Scientist: How can a small protein grip a largely helical site where oily side chains sit among acids and bases? It has to cover the former without stranding the latter away from water. Our target is the TipAS antibiotic-recognition domain protein from Aerococcus.

Target sequence: MKKSDRKQKKALAIKRKRDKQEVKHKWGSEKLHETEMNWQSYDPKEKQDMVAESKAVFKALAQLKNEETDSQKLQEAMQRWHRFIGLSYEPSLEILRGLSYVYRDDERFRKNLSQFDPDLPDFLFGAINNYVDSLEEIWLQEQVNTLEEKH

Starting 94-residue minibinder: SERNRELKEEFREIWKERFTNFKDELRGEDDSEDVDELFSPDFLDQDEFFDEDEPLPSFMRRLFLKFRALSKRYEQYKRGRIEEIFYPSFFLLN

The two are predicted to dock like this:
Amino acid sequence: MKKSDRKQKKALAIKRKRDKQEVKHKWGSEKLHETEMNWQSYDPKEKQDMVAESKAVFKALAQLKNEETDSQKLQEAMQRWHRFIGLSYEPSLEILRGLSYVYRDDERFRKNLSQFDPDLPDFLFGAINNYVDSLEEIWLQEQVNTLEEKH
Amino acid sequence: SERNRELKEEFREIWKERFTNFKDELRGEDDSEDVDELFSPDFLDQDEFFDEDEPLPSFMRRLFLKFRALSKRYEQYKRGRIEEIFYPSFFLLN
């Protein structure tokens, strides 16, 4: 390996380390790095399919805005939404609940969601919170079962 | 009641791990000690939460509800980070 090649490898390694530090500072977690890596790995057709799936997900949810909170159709649509959100990495339930506030309160998201249905942002706020509450109850019961089996 | 106490302590450690993972998901460029104080060790002081007569499921629900309240406060403080973390939201903005 020539001396100039070794110097270039060292310079590239230093740049990669600096770039990783900037990513951590801006986003604050390994989750940002994982998300960027996954998104950049998709080719243009995959990105088009993901955009189409997002539209299908929110269109289906808009059609269910008058359903009961315990409706099986709504549960299945929320599971589809959850799978879509988790395509690059699966966020915690706490993060999913946080997304409900973003949908309700961020004007950019609210404007785009309202194009499916004017009531969709406020409906999603309630639907996401009910969905997360149900998953939290399942998790708690699993912990109870697991801990009681140990003793 | 010794078994019950041991299980409560084990759940407390499970809860601490879940809480730490959530905080790490939202950790941003602002790494101030004031952010970590919002989730201070005083909140995690287990003596204040122990009632030896309280059934395990009731204790676990009570602690989880306190976690939910803290998570809501941290989400409000780190709201810009939540918007940045949600990569699927890019599809909604396009």

Colleague: All structures and binding changes here come from computed predictions, not measurements. Each variant is built on the current lead and compared with it, beginning with that minibinder.

Scientist: Tag the R68A variant: better, worse or tie?

Colleague: Worse, by prediction. Arg68, in the binder's fourth helix, forms salt bridges with target Asp133 and Glu136, despite the target's positive Arg97 nearby. Alanine cannot form them, and the variant has no reliable placement. The bridges probably outweigh the repulsion, so Arg68 stays.

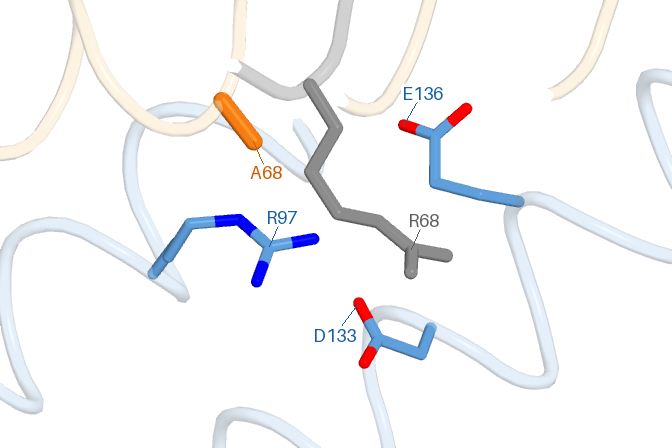
R68A near target Arg97, Asp133 and Glu136, with the old side chain gray, the new one orange and target residues blue. Each close-up shows one of several predicted models, with close polar atoms joined by dashes; a bond that most other predictions lack is treated as absent in the text.

Scientist: Is the variant with R79W and I85M a weaker or stronger partner?

Colleague: Weaker, the prediction suggests. Both mutations lie in the fourth helix. Trp79 touches target Tyr101, Val102 and Asp105 but loses arginine's salt bridge to Asp105. Binder position 85 leaves target Tyr89 for Trp27 and Gly28 as the binder shifts. Neither mutation can be blamed alone, and both are dropped.

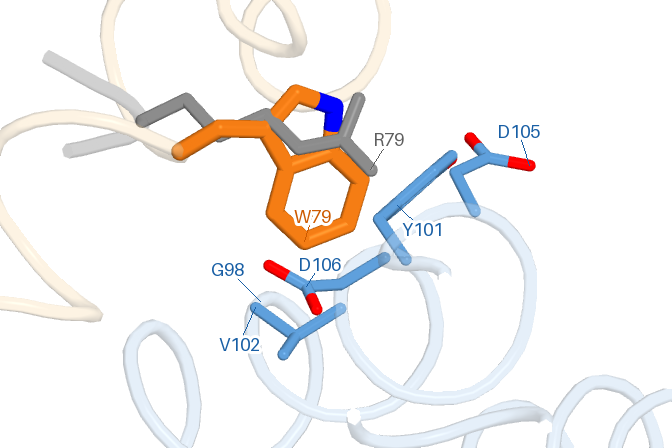
R79W beside target Gly98, Tyr101, Val102, Asp105 and Asp106.

Scientist: Give me a call on L7Y with R27V: keep, cut or indifferent?

Colleague: Cut; predicted binding worsens. Leu7, in the binder's first helix, rests against target Leu147 and His151, while the binder's loop residue Arg27 has no consistent partner. The larger, more polar tyrosine may fit poorly, but the variant's placement is uncertain and the loop change could also matter.

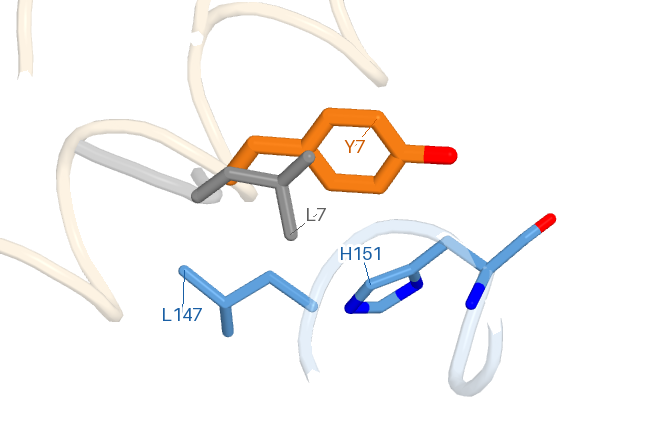
L7Y beside target Leu147 and His151.

Scientist: Estimate whether R18L with K72V improves, impairs or maintains binding.

Colleague: It is expected to impair binding severely. Binder Arg18, in the first helix, pairs with target Glu94 and lies against Trp139. Binder Lys72, in the fourth, only grazes target Tyr101. With both replaced, no dependable arrangement emerges. Losing the salt bridge is a plausible cause, though it is not isolated. Both original residues stay.

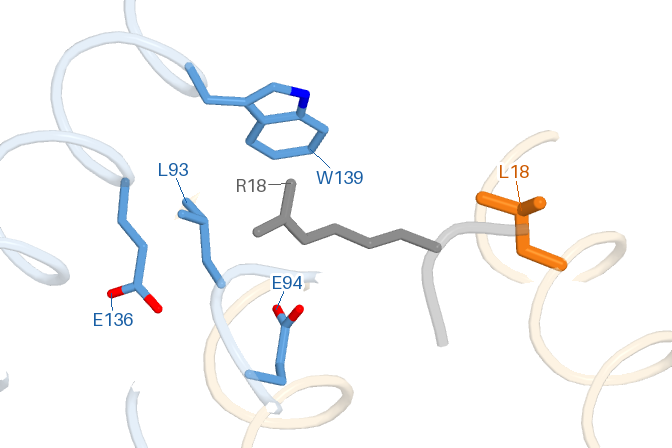
R18L, with the variant laid onto the earlier design's pose, near target Leu93, Glu94, Glu136 and Trp139.

Scientist: State how E25R with F91W alters the interaction.

Colleague: The modelled interaction is diminished. The binder's first-helix Glu25 hydrogen-bonds to the side chain and backbone of target Ser92 and touches Ile95. Arginine, whose side chain cannot accept hydrogen bonds, meets target Trp27 instead. In the fourth helix, Trp91 loses Phe91's faint contact with target Trp39. The binder shifts, also breaking its Glu83 bridge to target Arg108. The pair is discarded.

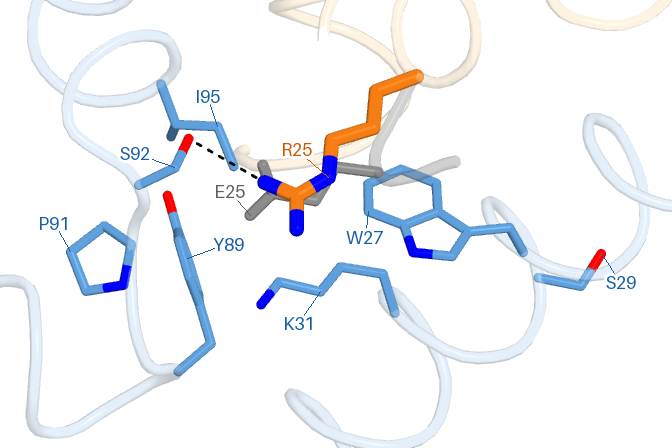
E25R with target residues including Trp27, Tyr89, Ser92 and Ile95.

Scientist: Better, worse or tie for F22L with F86I?

Colleague: Worse, as computed. First-helix position 22 touches target Glu94 either way. The binder's fourth-helix Phe86 nestles against target Pro91, Ile95 and Leu99, whereas isoleucine meets target Phe109 in a shifted complex. The broad ring may suit that nonpolar patch better, although the mutations are not separated. The starting design remains the current lead.

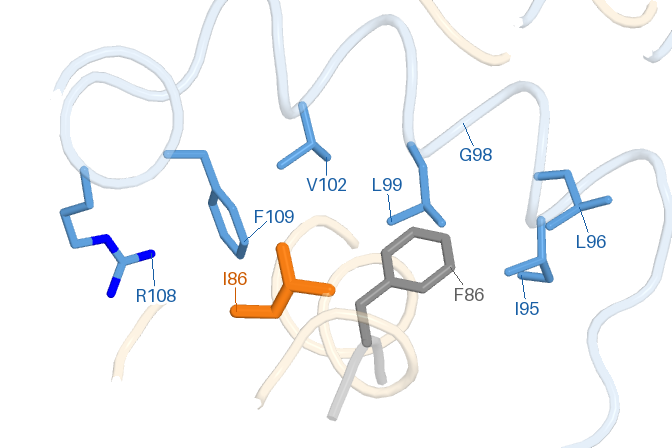
F86I with target residues including Ile95, Leu99 and Phe109.

Scientist: Does E29D with E83A make a weaker or stronger partner?

Colleague: Stronger, it appears from the prediction. Binder loop position 29 exchanges contact with target His25 for a brush with Val23. In the fourth helix, Glu83 pairs with target Arg108 but sits near negative Asp106; alanine touches target Val102 instead, perhaps relieving repulsion. The binder resettles, bringing its Tyr87 against target Arg108 and Phe109. Both mutations enter the current lead.

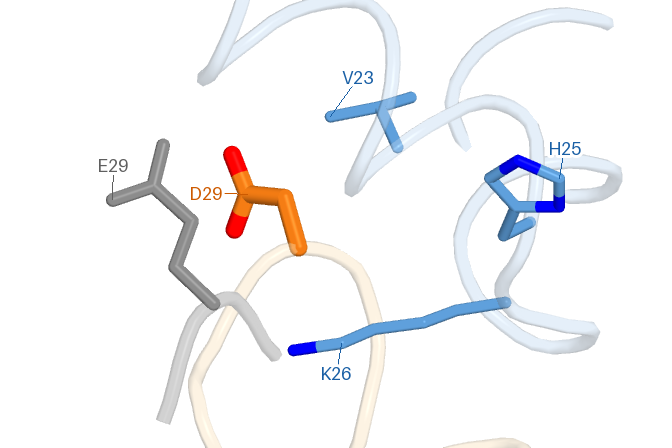
E29D near target Val23, His25 and Lys26.

Scientist: Keep, cut or indifferent on N4L with E75A?

Colleague: Keep; predicted binding improves greatly. In the first helix, Leu4 reaches target His151, where Asn4 has no lasting contact. In the fourth, position 75 touches target Tyr101 before and after, but alanine may spare the cost of holding a charge against that ring. The binder also shifts, moving its Leu7 from target Leu147 to Lys150. The credit goes to the pair, and both carry forward.

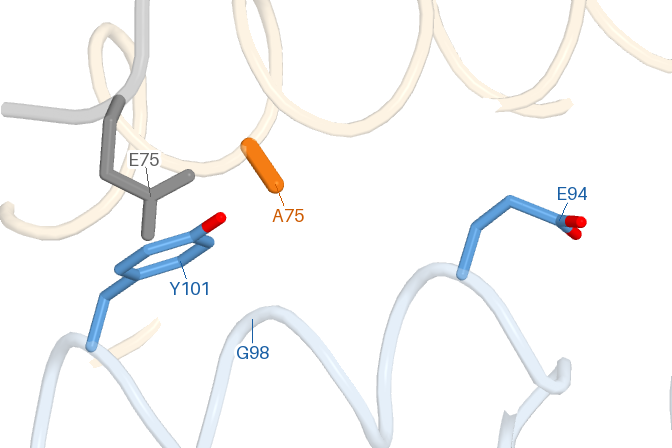
E75A, with the old binder laid onto the new pose, near target Glu94, Gly98 and Tyr101.

Scientist: Would R81N with Y87A improve, impair or maintain binding?

Colleague: It likely maintains it, by the prediction. Both sit in the fourth helix, where position 81 has no regular partner either way. Ala87 keeps tyrosine's contact with target Phe109 but loses Arg108, and the backbone of binder Asn94 gains a hydrogen bond to target Asn112. The tyrosine ring seems dispensable, but the current lead stands.

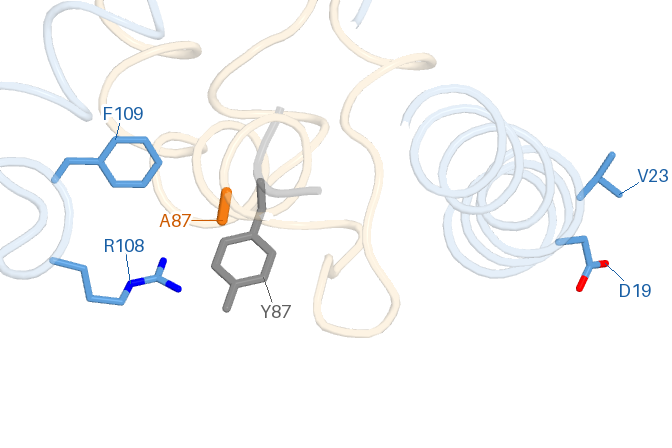
Y87A with target Asp19, Val23, Arg108 and Phe109.

Scientist: How does P57K with Y87R alter the interaction?

Colleague: It leaves the computed interaction essentially unaltered. In the fourth helix, Lys57 retains proline's contact with target Val144 but not Glu148. Arg87 gives up tyrosine's contacts and approaches the target's like-charged Arg108. New contacts elsewhere, including binder Glu10 with target Leu147, may compensate. Neither mutation is adopted.

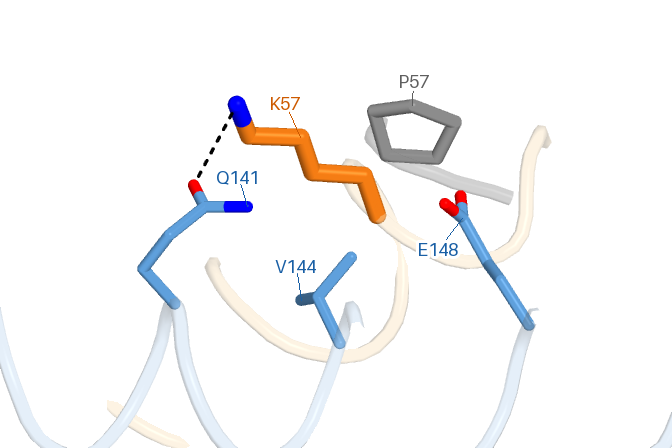
P57K near target Gln141, Val144 and Glu148.

Scientist: Which tag fits L4G with Y87M: better, worse or tie?

Colleague: A predicted tie, so the current lead stays. Met87 covers target Arg108 and Phe109 as tyrosine does, while Gly4 loses leucine's contact with target His151. That tolerance hints that E75A matters more than N4L in their joint gain, though this variant doesn't cleanly isolate it.

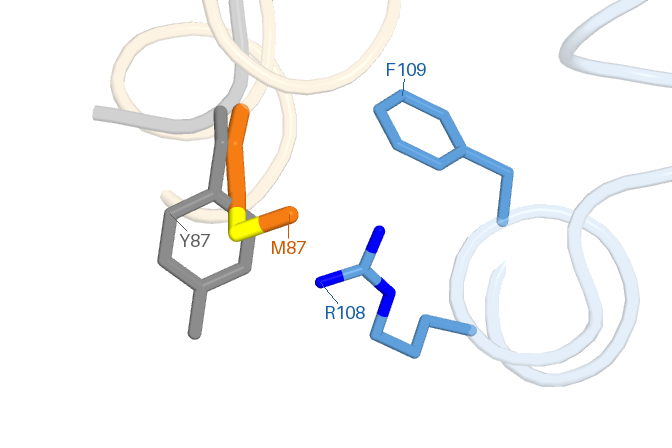
Y87M, with the old binder laid onto the new pose, beside target Arg108 and Phe109.

Scientist: Is the D29E variant a weaker or stronger partner?

Colleague: Apparently neither, as modelled. It restores the original loop residue, and neither acid holds a target contact now. This points to E83A as the likelier source of the improvement it shares with E29D, although the surrounding design now differs. Asp29 stays.

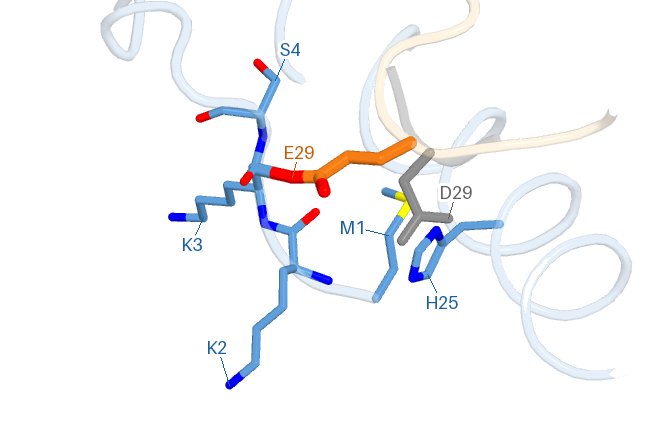
D29E, with the old binder laid onto the new pose, with target Met1, Lys2, Lys3, Ser4 and His25.

Scientist: Your call on W15L: keep, cut or indifferent?

Colleague: Keep; computed binding improves. Both side chains touch target Trp139 from the first helix. With leucine, binder Phe64 also meets Trp139, and binder Arg27 reaches target His25, while binder Arg68 loses some packing against target Asp133. A smaller nonpolar residue may let its neighbours settle around the target's ring. Leu15 joins the current lead.

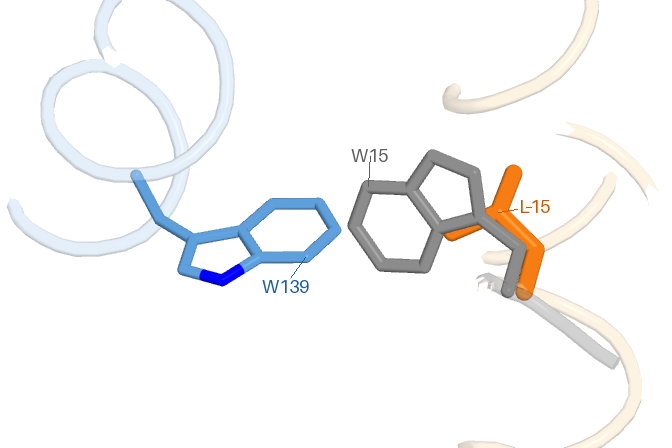
W15L beside target Trp139.

Scientist: Estimate the effect of G28D on binding.

Colleague: Binding is expected to hold steady. The binder's loop residue Gly28 only skims target His25, and aspartate finds no stable partner, so there seems little to lose or gain. Gly28 stays.

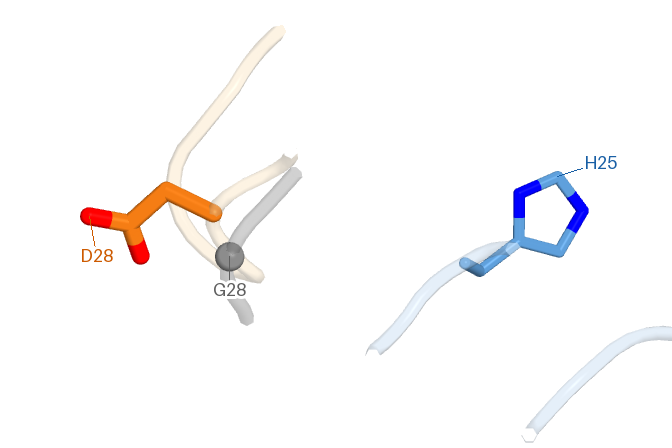
G28D near target His25.

Scientist: State what F67K with R79L does to the interaction.

Colleague: The predicted interaction is about the same. In the fourth helix, Lys67 turns phenylalanine's contact with target Glu94 into a salt bridge. Leu79 loses arginine's bridge to target Asp105, keeps Tyr101 and adds Val102. The changes may offset each other, or each may matter little. Neither is kept.

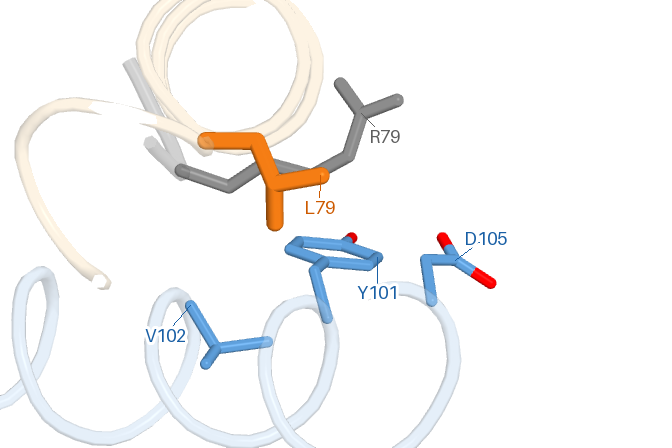
R79L beside target Tyr101, Val102 and Asp105.

Scientist: Which design ranks highest overall?

Colleague: The one carrying N4L, W15L, E29D, E75A and E83A. It is predicted to bind far better than the start, with a confidently modelled interface.

Its sequence: SERLRELKEEFREILKERFTNFKDELRGDDDSEDVDELFSPDFLDQDEFFDEDEPLPSFMRRLFLKFRALSKRYAQYKRGRIAEIFYPSFFLLN

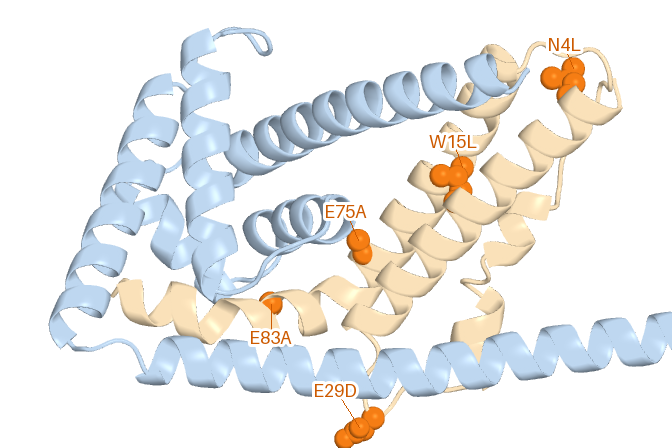
The final complex, with the target pale blue, the binder pale orange and side chains that differ from the start as orange spheres.

Scientist: So what does this target want from a binder?

Colleague: The predictions favor nonpolar cover bordered by matched charges. Binder Phe11, Ile14, Leu15, Met60 and Phe64 cover the target helix from Trp139 to Leu147, with leucine preferred to tryptophan at 15. Binder Ile82 and Phe86 cover the patch around target Ile95 and Leu99, while binder Phe90 reaches target Phe58 and Phe109.

Among polar binder residues, they favor Arg68 facing target Asp133 and Glu136. Paired mutations also suggest keeping Arg18 opposite target Glu94 and a hydrogen-bond acceptor at 25, and using small, neutral residues at 75 and 83, beside target Tyr101 and Val102. Binder positions 28, 29 and 87 tolerate the changes tried.

They argue against removing Arg68 and, less certainly, against tyrosine at binder position 7, losing the ring at 86, or placing an acid near target Asp106. An added contact alone is no assurance of better predicted binding.